# Reading a Nanobody Interface on a Carboxymuconolactone Decarboxylase-like Protein

## The starting nanobody and its footing

The target is the carboxymuconolactone decarboxylase-like domain-containing protein from *Beauveria bassiana*, possibly one domain of it. The binder is a nanobody of 116 residues, numbered sequentially along the chain. All the structures here, and every effect on binding, come from a structure prediction model; none was measured in a laboratory.

Target sequence: MDAELSTFLERHALQFEQSLGSRNWDITILSALTSGTHFATAAGKIYEYQTKRREFSTKAQRQSLIRRLRETLVKLVVISGVPKSFEAILGLASTIEDEDNDKTFSRSGWTPETIAVRGEDMNNRIYQGDADPVLRLLQPHQDFIFVLKDIVYGLFLSEDSSLSNLEAEIVLLSSLIIQNVPKEAIGHMKGLLRLGMKKEVLGSLVSAVGKVAEYMGMPVPTLPSVDDI

Starting nanobody: QVQLQESGGGLVQAGGSLRLSCAASGNTFSIGYMGWYRQAPGKEREFVAGIRGSATLYADSVKGRFTISRDNAKNTVYLQMNSLKPEDTAVYYCAAQLRNSFTAYWGQGTQVTVSS

In silico complex, binder last:
Amino acid sequence: MDAELSTFLERHALQFEQSLGSRNWDITILSALTSGTHFATAAGKIYEYQTKRREFSTKAQRQSLIRRLRETLVKLVVISGVPKSFEAILGLASTIEDEDNDKTFSRSGWTPETIAVRGEDMNNRIYQGDADPVLRLLQPHQDFIFVLKDIVYGLFLSEDSSLSNLEAEIVLLSSLIIQNVPKEAIGHMKGLLRLGMKKEVLGSLVSAVGKVAEYMGMPVPTLPSVDDI
Amino acid sequence: QVQLQESGGGLVQAGGSLRLSCAASGNTFSIGYMGWYRQAPGKEREFVAGIRGSATLYADSVKGRFTISRDNAKNTVYLQMNSLKPEDTAVYYCAAQLRNSFTAYWGQGTQVTVSS
């Protein structure tokens, strides 16, 4: 299993990087693998692959990678669940050499009030006032509104020191595709286009996640062409 | 049923200051969040500053130059803009979001032009 994931990365990572870009490919593949069947090994194996490359030859570069992979896993807590993300961070932690550990605590000093401001801002920027009318059905369900606004968007998705809000949407979409929730996935494909992602890159992202699903032996999700959205 | 009205925009030389106001009217007691956003021609609308209660948040590009404040008795939010740069030229929009729903309201915008 672990040897097979290392082989998969050796065969496909350069193609993923060419089609998705150097900043996007690893968080895309990590999100897909962690949301599927390879959650225990995904982060560690991606870290091993990346740290053999010249781009991560310094401690600072490796620590930057650690921050990005860790933040990806933190965001996945509210998307694909604590158990898979917990196994993933343990796998990553066991792979990091002690001297390379990054001790950044990006949410240090956050309060419930600043978290709420972040969540409301992120919602306003993503939807720009065009929130789905179906959300009015949530009005009597105040616990759910609170959790979505303050916890999902504010506490988890809005943190942007390691992953931009566009990169957070990449993590979210990659996971939704693997989870086979096409209605939500289509909505977030539209959101990525609103945030400025080119249709060609979005198409490559969907294709890359489909290749990861195939590798894991999972259903390949059917989604509309990016030209049709 | 909330209406937002921005004011205070205009033409100013680089290094100058402006103060924007956004007055909320209608059923305003449910408003929790108020914020300022801006959109330059050909660009996406971007966050400038937000406030809920005493908590504030600023875009990195405006930290130290802009200050958001709120007068709850008047249901008005302010944006004090100091040390203005030509890059701050945009239409500035006020937004409000209700505390306990996804319902949000936007103003019509006010133009800020910073000449070099």

In its modelled pose, the nanobody sits mostly on target helices. From CDR1, Y33 rests against target V117, E120 and D121. In CDR2, R52 forms a salt bridge with E120, A55 lies against E113 and T114, and L57 covers V117 and R118. In CDR3, Q97 hydrogen-bonds to N124 and K149, while F102 sits among N123, L135, L148 and K149. The backbones of L98 and S101 hydrogen-bond to K149, and that of N100 to Q142. The framework adds Y37, F47 and W106 around D121, R125, N124 and Q128.

Each candidate below starts from the running best, which at first is this nanobody.

## CDR3 and CDR2 beside E120

What happens if two CDR3 substitutions, Q97->Y and N100->Q, are made together?

The candidate is less likely to bind, by the model, so the starting nanobody remains the running best. Q97 had been touching E120 and hydrogen-bonding to N124 and K149, and the backbone of N100 had been bonding to Q142. With Y97 and Q100, the model no longer places the interface with confidence. Tyrosine lacks glutamine's amide, which may cost some of the polar contacts at 97, but the two changes cannot be separated.

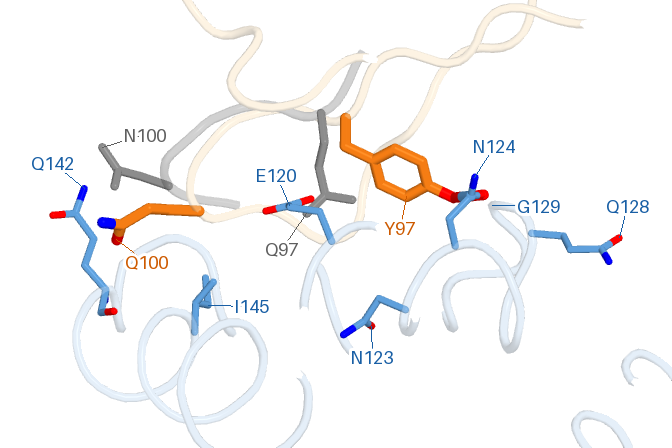
Close-up of Q97->Y and N100->Q, with the old side chains gray, the new ones orange, and target residues including E120, N124 and Q142 blue. Each close-up shows one of several predicted models, with close polar atoms joined by dashes; the discussion ignores those that don't recur across predictions.

Now turn to CDR2. How does the nanobody respond to I51->L with R52->E?

Predicted binding is far weaker, and neither substitution is kept. I51 only grazes V117, but R52 had formed a salt bridge with E120 and lain against A116. E52 reverses the charge, probably setting two negative groups near each other. The model finds no dependable placement for either new residue.

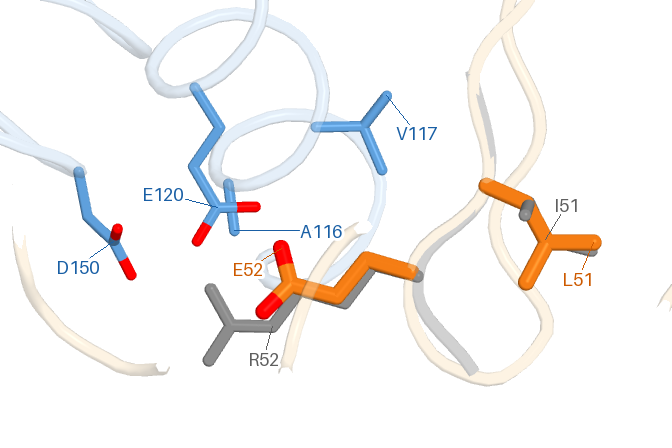
Close-up of R52->E and I51->L, laid onto the earlier design's pose, with target A116, V117, E120 and D150.

## From V117 to K149, across all three loops

Consider four substitutions spread over the loops: Y33->L in CDR1, A55->S in CDR2, and R99->P and F102->I in CDR3. Does the interface hold?

This candidate is expected to be a much weaker binder, and the running best stands. Y33 had covered V117, E120 and D121; A55 had touched E113 and T114; R99 had been only near K149; and F102 had filled the space by N123, L135, L148 and K149. None of these contacts is confidently recovered. Losing two aromatic rings at once is a likely contributor, though the shares of the four changes are unknown.

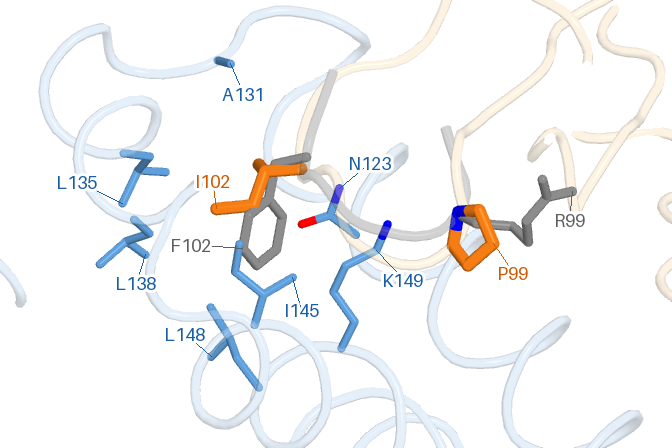
Close-up of F102->I and R99->P, with target N123, L135, L148 and K149 among the residues drawn.

What if the substitutions all fall in CDR3: R99->E, N100->Y, S101->H and F102->L?

By the model, this one is less likely to bind than the running best, which is unchanged. E99 might look attractive beside the positive K149, yet any such benefit does not rescue the group. L102 is still greasy but has no aromatic ring to set against L135, L148 and K149, which may matter. The backbone bonds from 100 to Q142 and from 101 to K149 are no longer confidently modelled either.

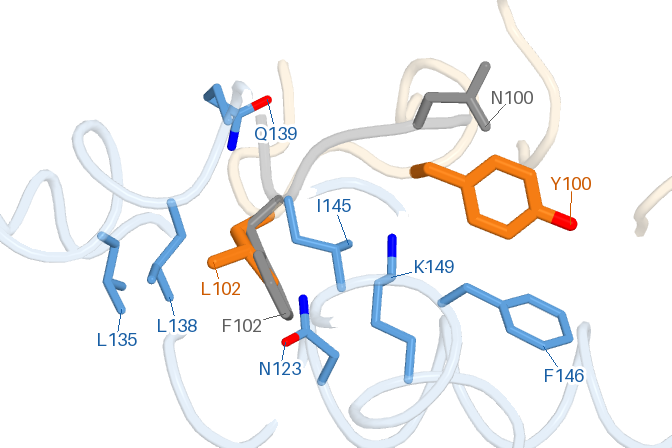
Close-up of F102->L and N100->Y, with target L135, Q139 and K149 among the residues drawn.

Back in CDR2, can the loop accept G50->F and A55->K?

Predicted binding drops by a large margin, and both substitutions are set aside. G50 had been near V117, and A55 had been in contact with E113 and T114. A lysine could in principle attract E113, but both new side chains are much larger than the ones they replace, and crowding is a reasonable inference. The model gives no settled position for either.

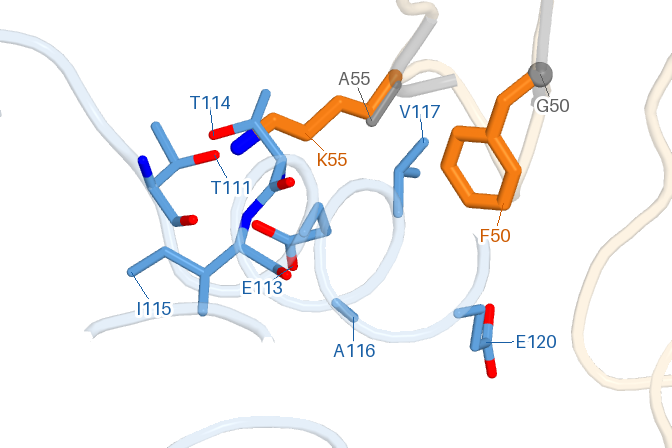
Close-up of A55->K and G50->F, laid onto the earlier design's pose, with target E113, T114, V117 and E120 among the residues drawn.

The next candidate combines Y33->D, I51->S, L57->F and L98->D. Which way does it go?

It is expected to bind far more weakly, so nothing is carried forward. Y33 had touched V117, E120 and D121. D33 gives up the aromatic ring and brings a negative charge toward two acidic residues, a plausible source of trouble. L57 had covered V117 and R118, and the backbone of L98 had bonded to K149; neither contact is confidently kept. The result does not show what D98 does by itself.

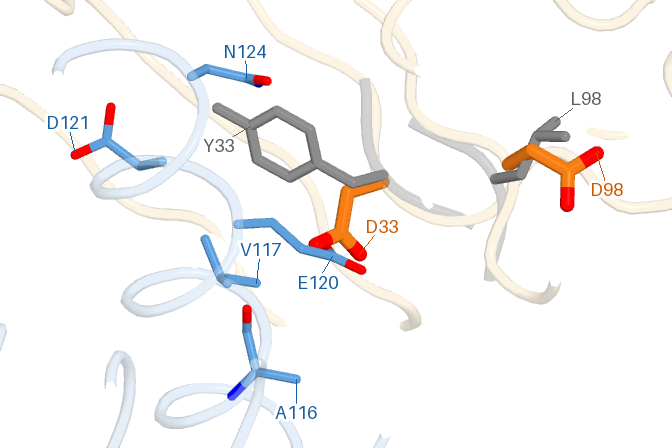
Close-up of Y33->D and L98->D, laid onto the earlier design's pose, with target V117, E120, D121 and N124 among the residues drawn.

Suppose the changes are milder in charge: Y33->L, L57->I, L98->F and S101->T. Is that enough?

The model again favors the running best, this time by a plain rather than a large margin. L33 avoids the repulsion expected of an aspartate but still lacks tyrosine's ring and hydroxyl beside V117, E120 and D121. I57 and L57 are similar in size and greasiness, so the contacts offer no clear reason to blame that position. The backbone bonds from 98 and 101 to K149 are no longer modelled with confidence.

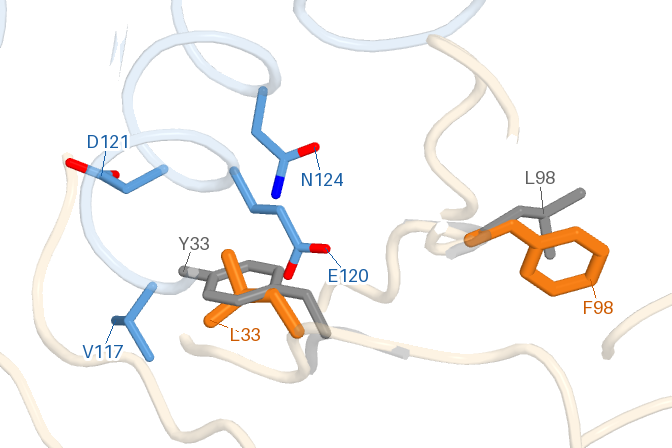
Close-up of Y33->L and L98->F, with target V117, E120, D121 and N124.

## The edge of CDR2 and the span of CDR3

What follows from R52->G and S54->T in CDR2 together with L98->D and T103->L in CDR3?

This candidate is more likely to bind, by the model, and all four substitutions enter the running best. That comes despite a visible loss: R52's salt bridge with E120 disappears, and G52 merely comes near V117. T54 approaches E113 and L103 approaches D130, both lightly. D98 keeps the backbone hydrogen bond to K149, and its negative charge may also suit that lysine. Aspartate at 98 was also part of a losing group, so its effect seems to depend on its companions.

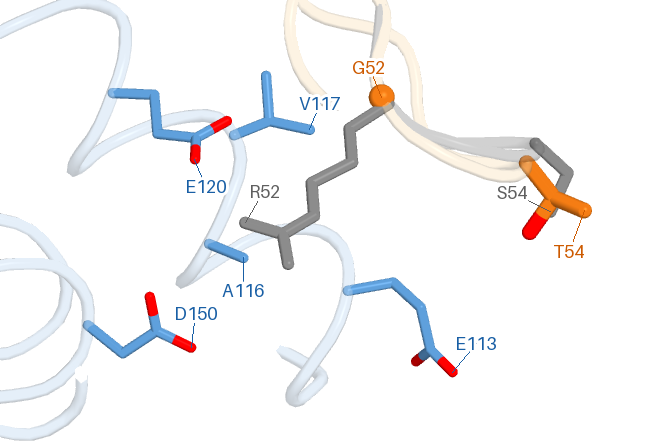
Close-up of R52->G and S54->T, with target E113, A116, V117, E120 and D150.

With those changes in place, how does the nanobody take G32->L in CDR1 and G50->S in CDR2?

Predicted binding is far weaker, and both glycines stay. G32 had been close to E120 and G50 close to V117, neither with much contact. Each substitution adds a side chain where there was none, so lack of room is a fair guess. At 50, a small serine fares no better than the earlier phenylalanine, though each came with a partner.

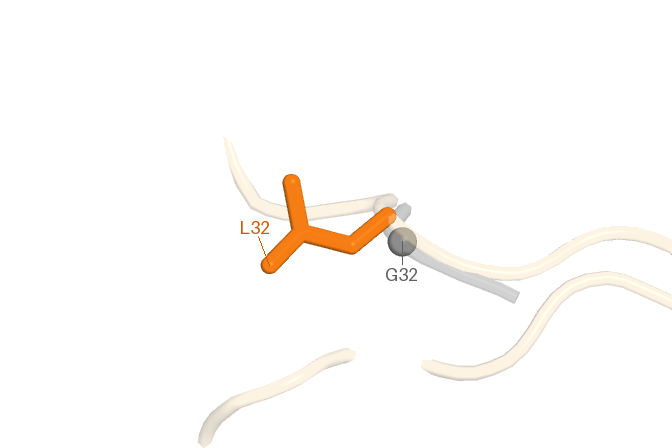
Close-up of G32->L, where no target residue is close enough to be drawn.

## CDR3 between E120 and Q142

Return to the two positions that opened the series, now with Q97->N and N100->Y. What changes?

The candidate is expected to be a much stronger binder, and both substitutions join the running best. Q97 had been touching E120, N123 and K149, with hydrogen bonds to N123, N124 and K149. N97 gives up N123 and K149 but bonds to E120, including its backbone, and to N124. The backbone at 100 now bonds to Q139 as well as Q142, and Y100 lies against Q142. Framework Y37 gains a hydrogen bond to N124. A short amide at 97 and a broad ring at 100 seem to suit these polar neighbors, but their shares are unresolved; Y100 also appeared in a weaker group.

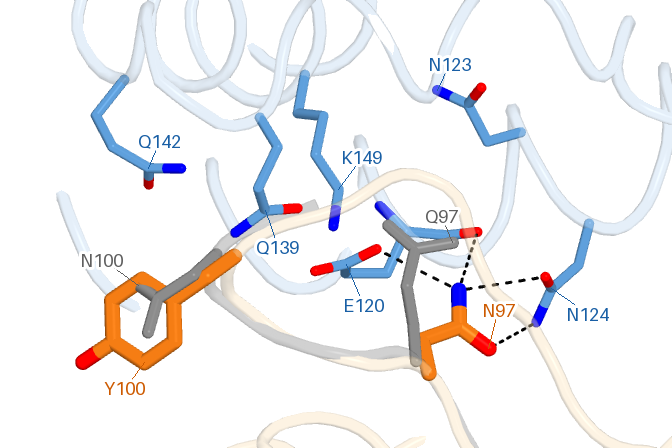
Close-up of Q97->N and N100->Y, with target E120, N124, Q139 and Q142 among the residues drawn.

Can the new arrangement absorb L57->M, N97->I, F102->Y and A104->V?

By the model it cannot: binding is predicted to be far weaker, and the running best is kept. N97 had been hydrogen-bonding to E120 and N124, and isoleucine's side chain cannot do that, which is the clearest likely cost. F102, now also touching I145, becomes a tyrosine with an added polar group in largely greasy company. The model loses confidence in all four positions, so no single one can be charged with the result.

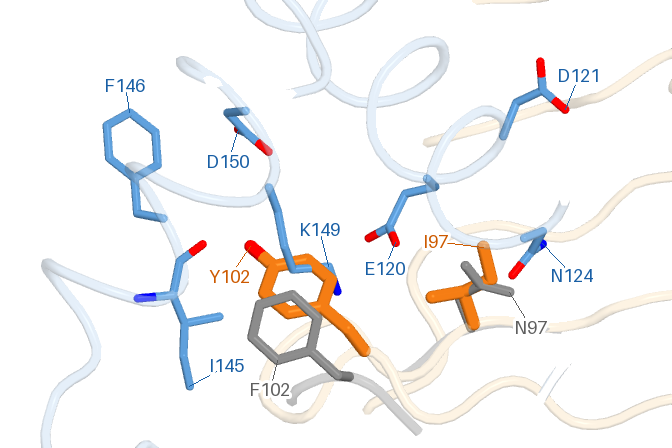
Close-up of F102->Y and N97->I, laid onto the earlier design's pose, with target E120, N124, I145 and K149 among the residues drawn.

How about Y33->E, N97->S, Y100->H and S101->D?

This group is much less likely to bind, according to the model, and is dropped. E33, like the aspartate tried there before, would bring negative charge toward E120 and D121 and remove the ring, a probable handicap. The contacts of N97 with E120 and N124, of Y100 with Q142, and of the 101 backbone with K149 are not confidently reproduced.

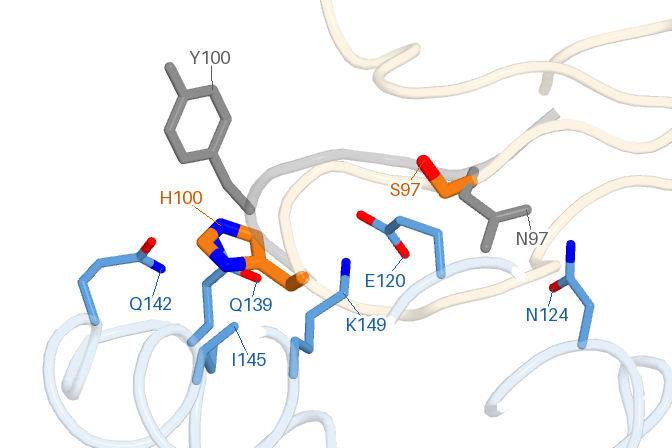
Close-up of Y100->H and N97->S, laid onto the earlier design's pose, with target E120, N124, Q142 and K149 among the residues drawn.

If negative charge is a concern at 33, does a positive one help? Try Y33->R with F102->W.

The pair is expected to bind far more weakly, leaving the running best as it was. R33 should attract E120 and D121, yet that is not enough here. W102 keeps an aromatic ring but is larger than phenylalanine, and may be too big for the space by L135, I145 and L148. Which substitution matters more remains open.

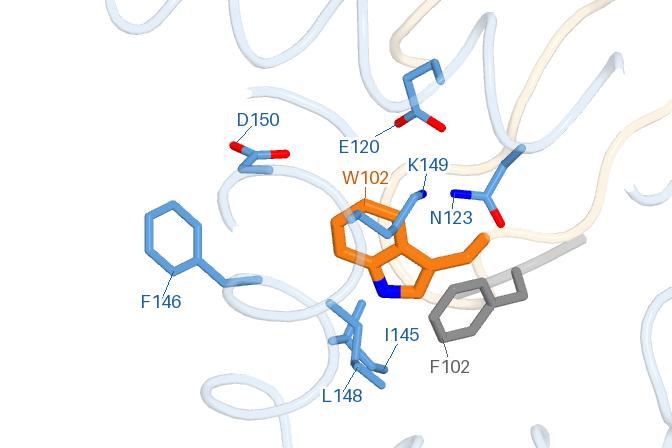
Close-up of F102->W, laid onto the earlier design's pose, with target N123, I145, L148 and K149 among the residues drawn.

Last in this stretch of CDR3, take N97->S and S101->Q, joined by F29->E in CDR1 and G52->R in CDR2. Do new contacts mean better binding?

Predicted binding is far weaker, and none of the four is adopted. Yet R52 gains a salt bridge with D150 and touches A116, while Q101 reaches Q139 and keeps its backbone bond to K149. Against this, S97 still bonds to E120 and N124 but loses the bond to E120's backbone, perhaps because serine is shorter. Y37 no longer rests on N124, and R99 loses a salt bridge with E120. Position 29 touches nothing before or after. The contacts do not fully explain so large a drop.

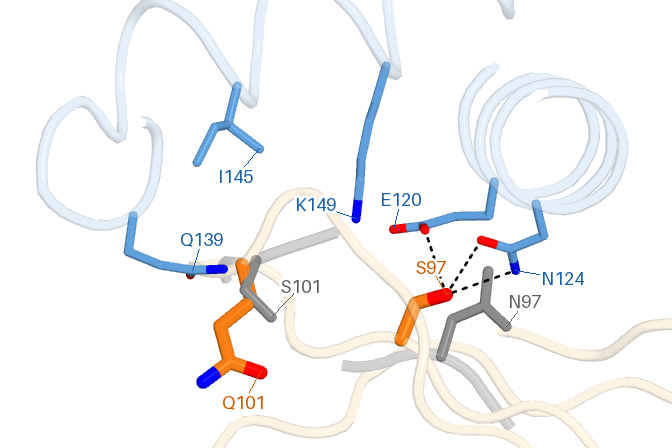
Close-up of N97->S and S101->Q, with target E120, N124, Q139 and K149 among the residues drawn.

The overall best is therefore the candidate that brought in N97 and Y100, on top of G52, T54, D98 and L103. Its predicted binding is far stronger than the starting nanobody's.

Final nanobody: QVQLQESGGGLVQAGGSLRLSCAASGNTFSIGYMGWYRQAPGKEREFVAGIGGTATLYADSVKGRFTISRDNAKNTVYLQMNSLKPEDTAVYYCAANDRYSFLAYWGQGTQVTVSS

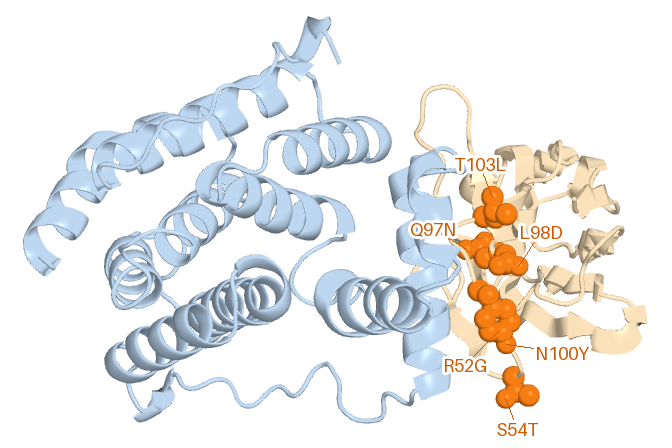
The whole final complex, with the target pale blue, the binder pale orange, and side chains that differ from the start as orange spheres.

## What this target wants from a binder

The predictions favor an aromatic anchor at each end of the site. At 33, tyrosine beside V117, E120 and D121 outlasts leucine, aspartate, glutamate and arginine. At 102, phenylalanine among N123, L135, I145, L148 and K149 outlasts isoleucine, leucine, tyrosine and tryptophan. Every one of those replacements came with others, so the pattern is suggestive, not proven.

Between the anchors, they favor a short amide at 97, where asparagine can bond to E120 and N124. Y100 looks useful beside Q142 in that setting, and D98 is compatible with K149 in the best design. Backbone bonds from 98 and 101 to K149, and from 100 to Q139 and Q142, deserve protection; no replacement of S101 belonged to a favored group.

In CDR2, the predictions favor keeping G50, A55 and L57, and G32 in CDR1. At 52, glycine sits in the best design, while glutamate there, and a later return to arginine, came in losing groups.

What to avoid is extra bulk at the glycines, negative charge at 33 near E120 and D121, and a greasy side chain at 97. It is also unwise to judge by salt bridges alone: one was lost in a favored candidate, and another gained in a disfavored one.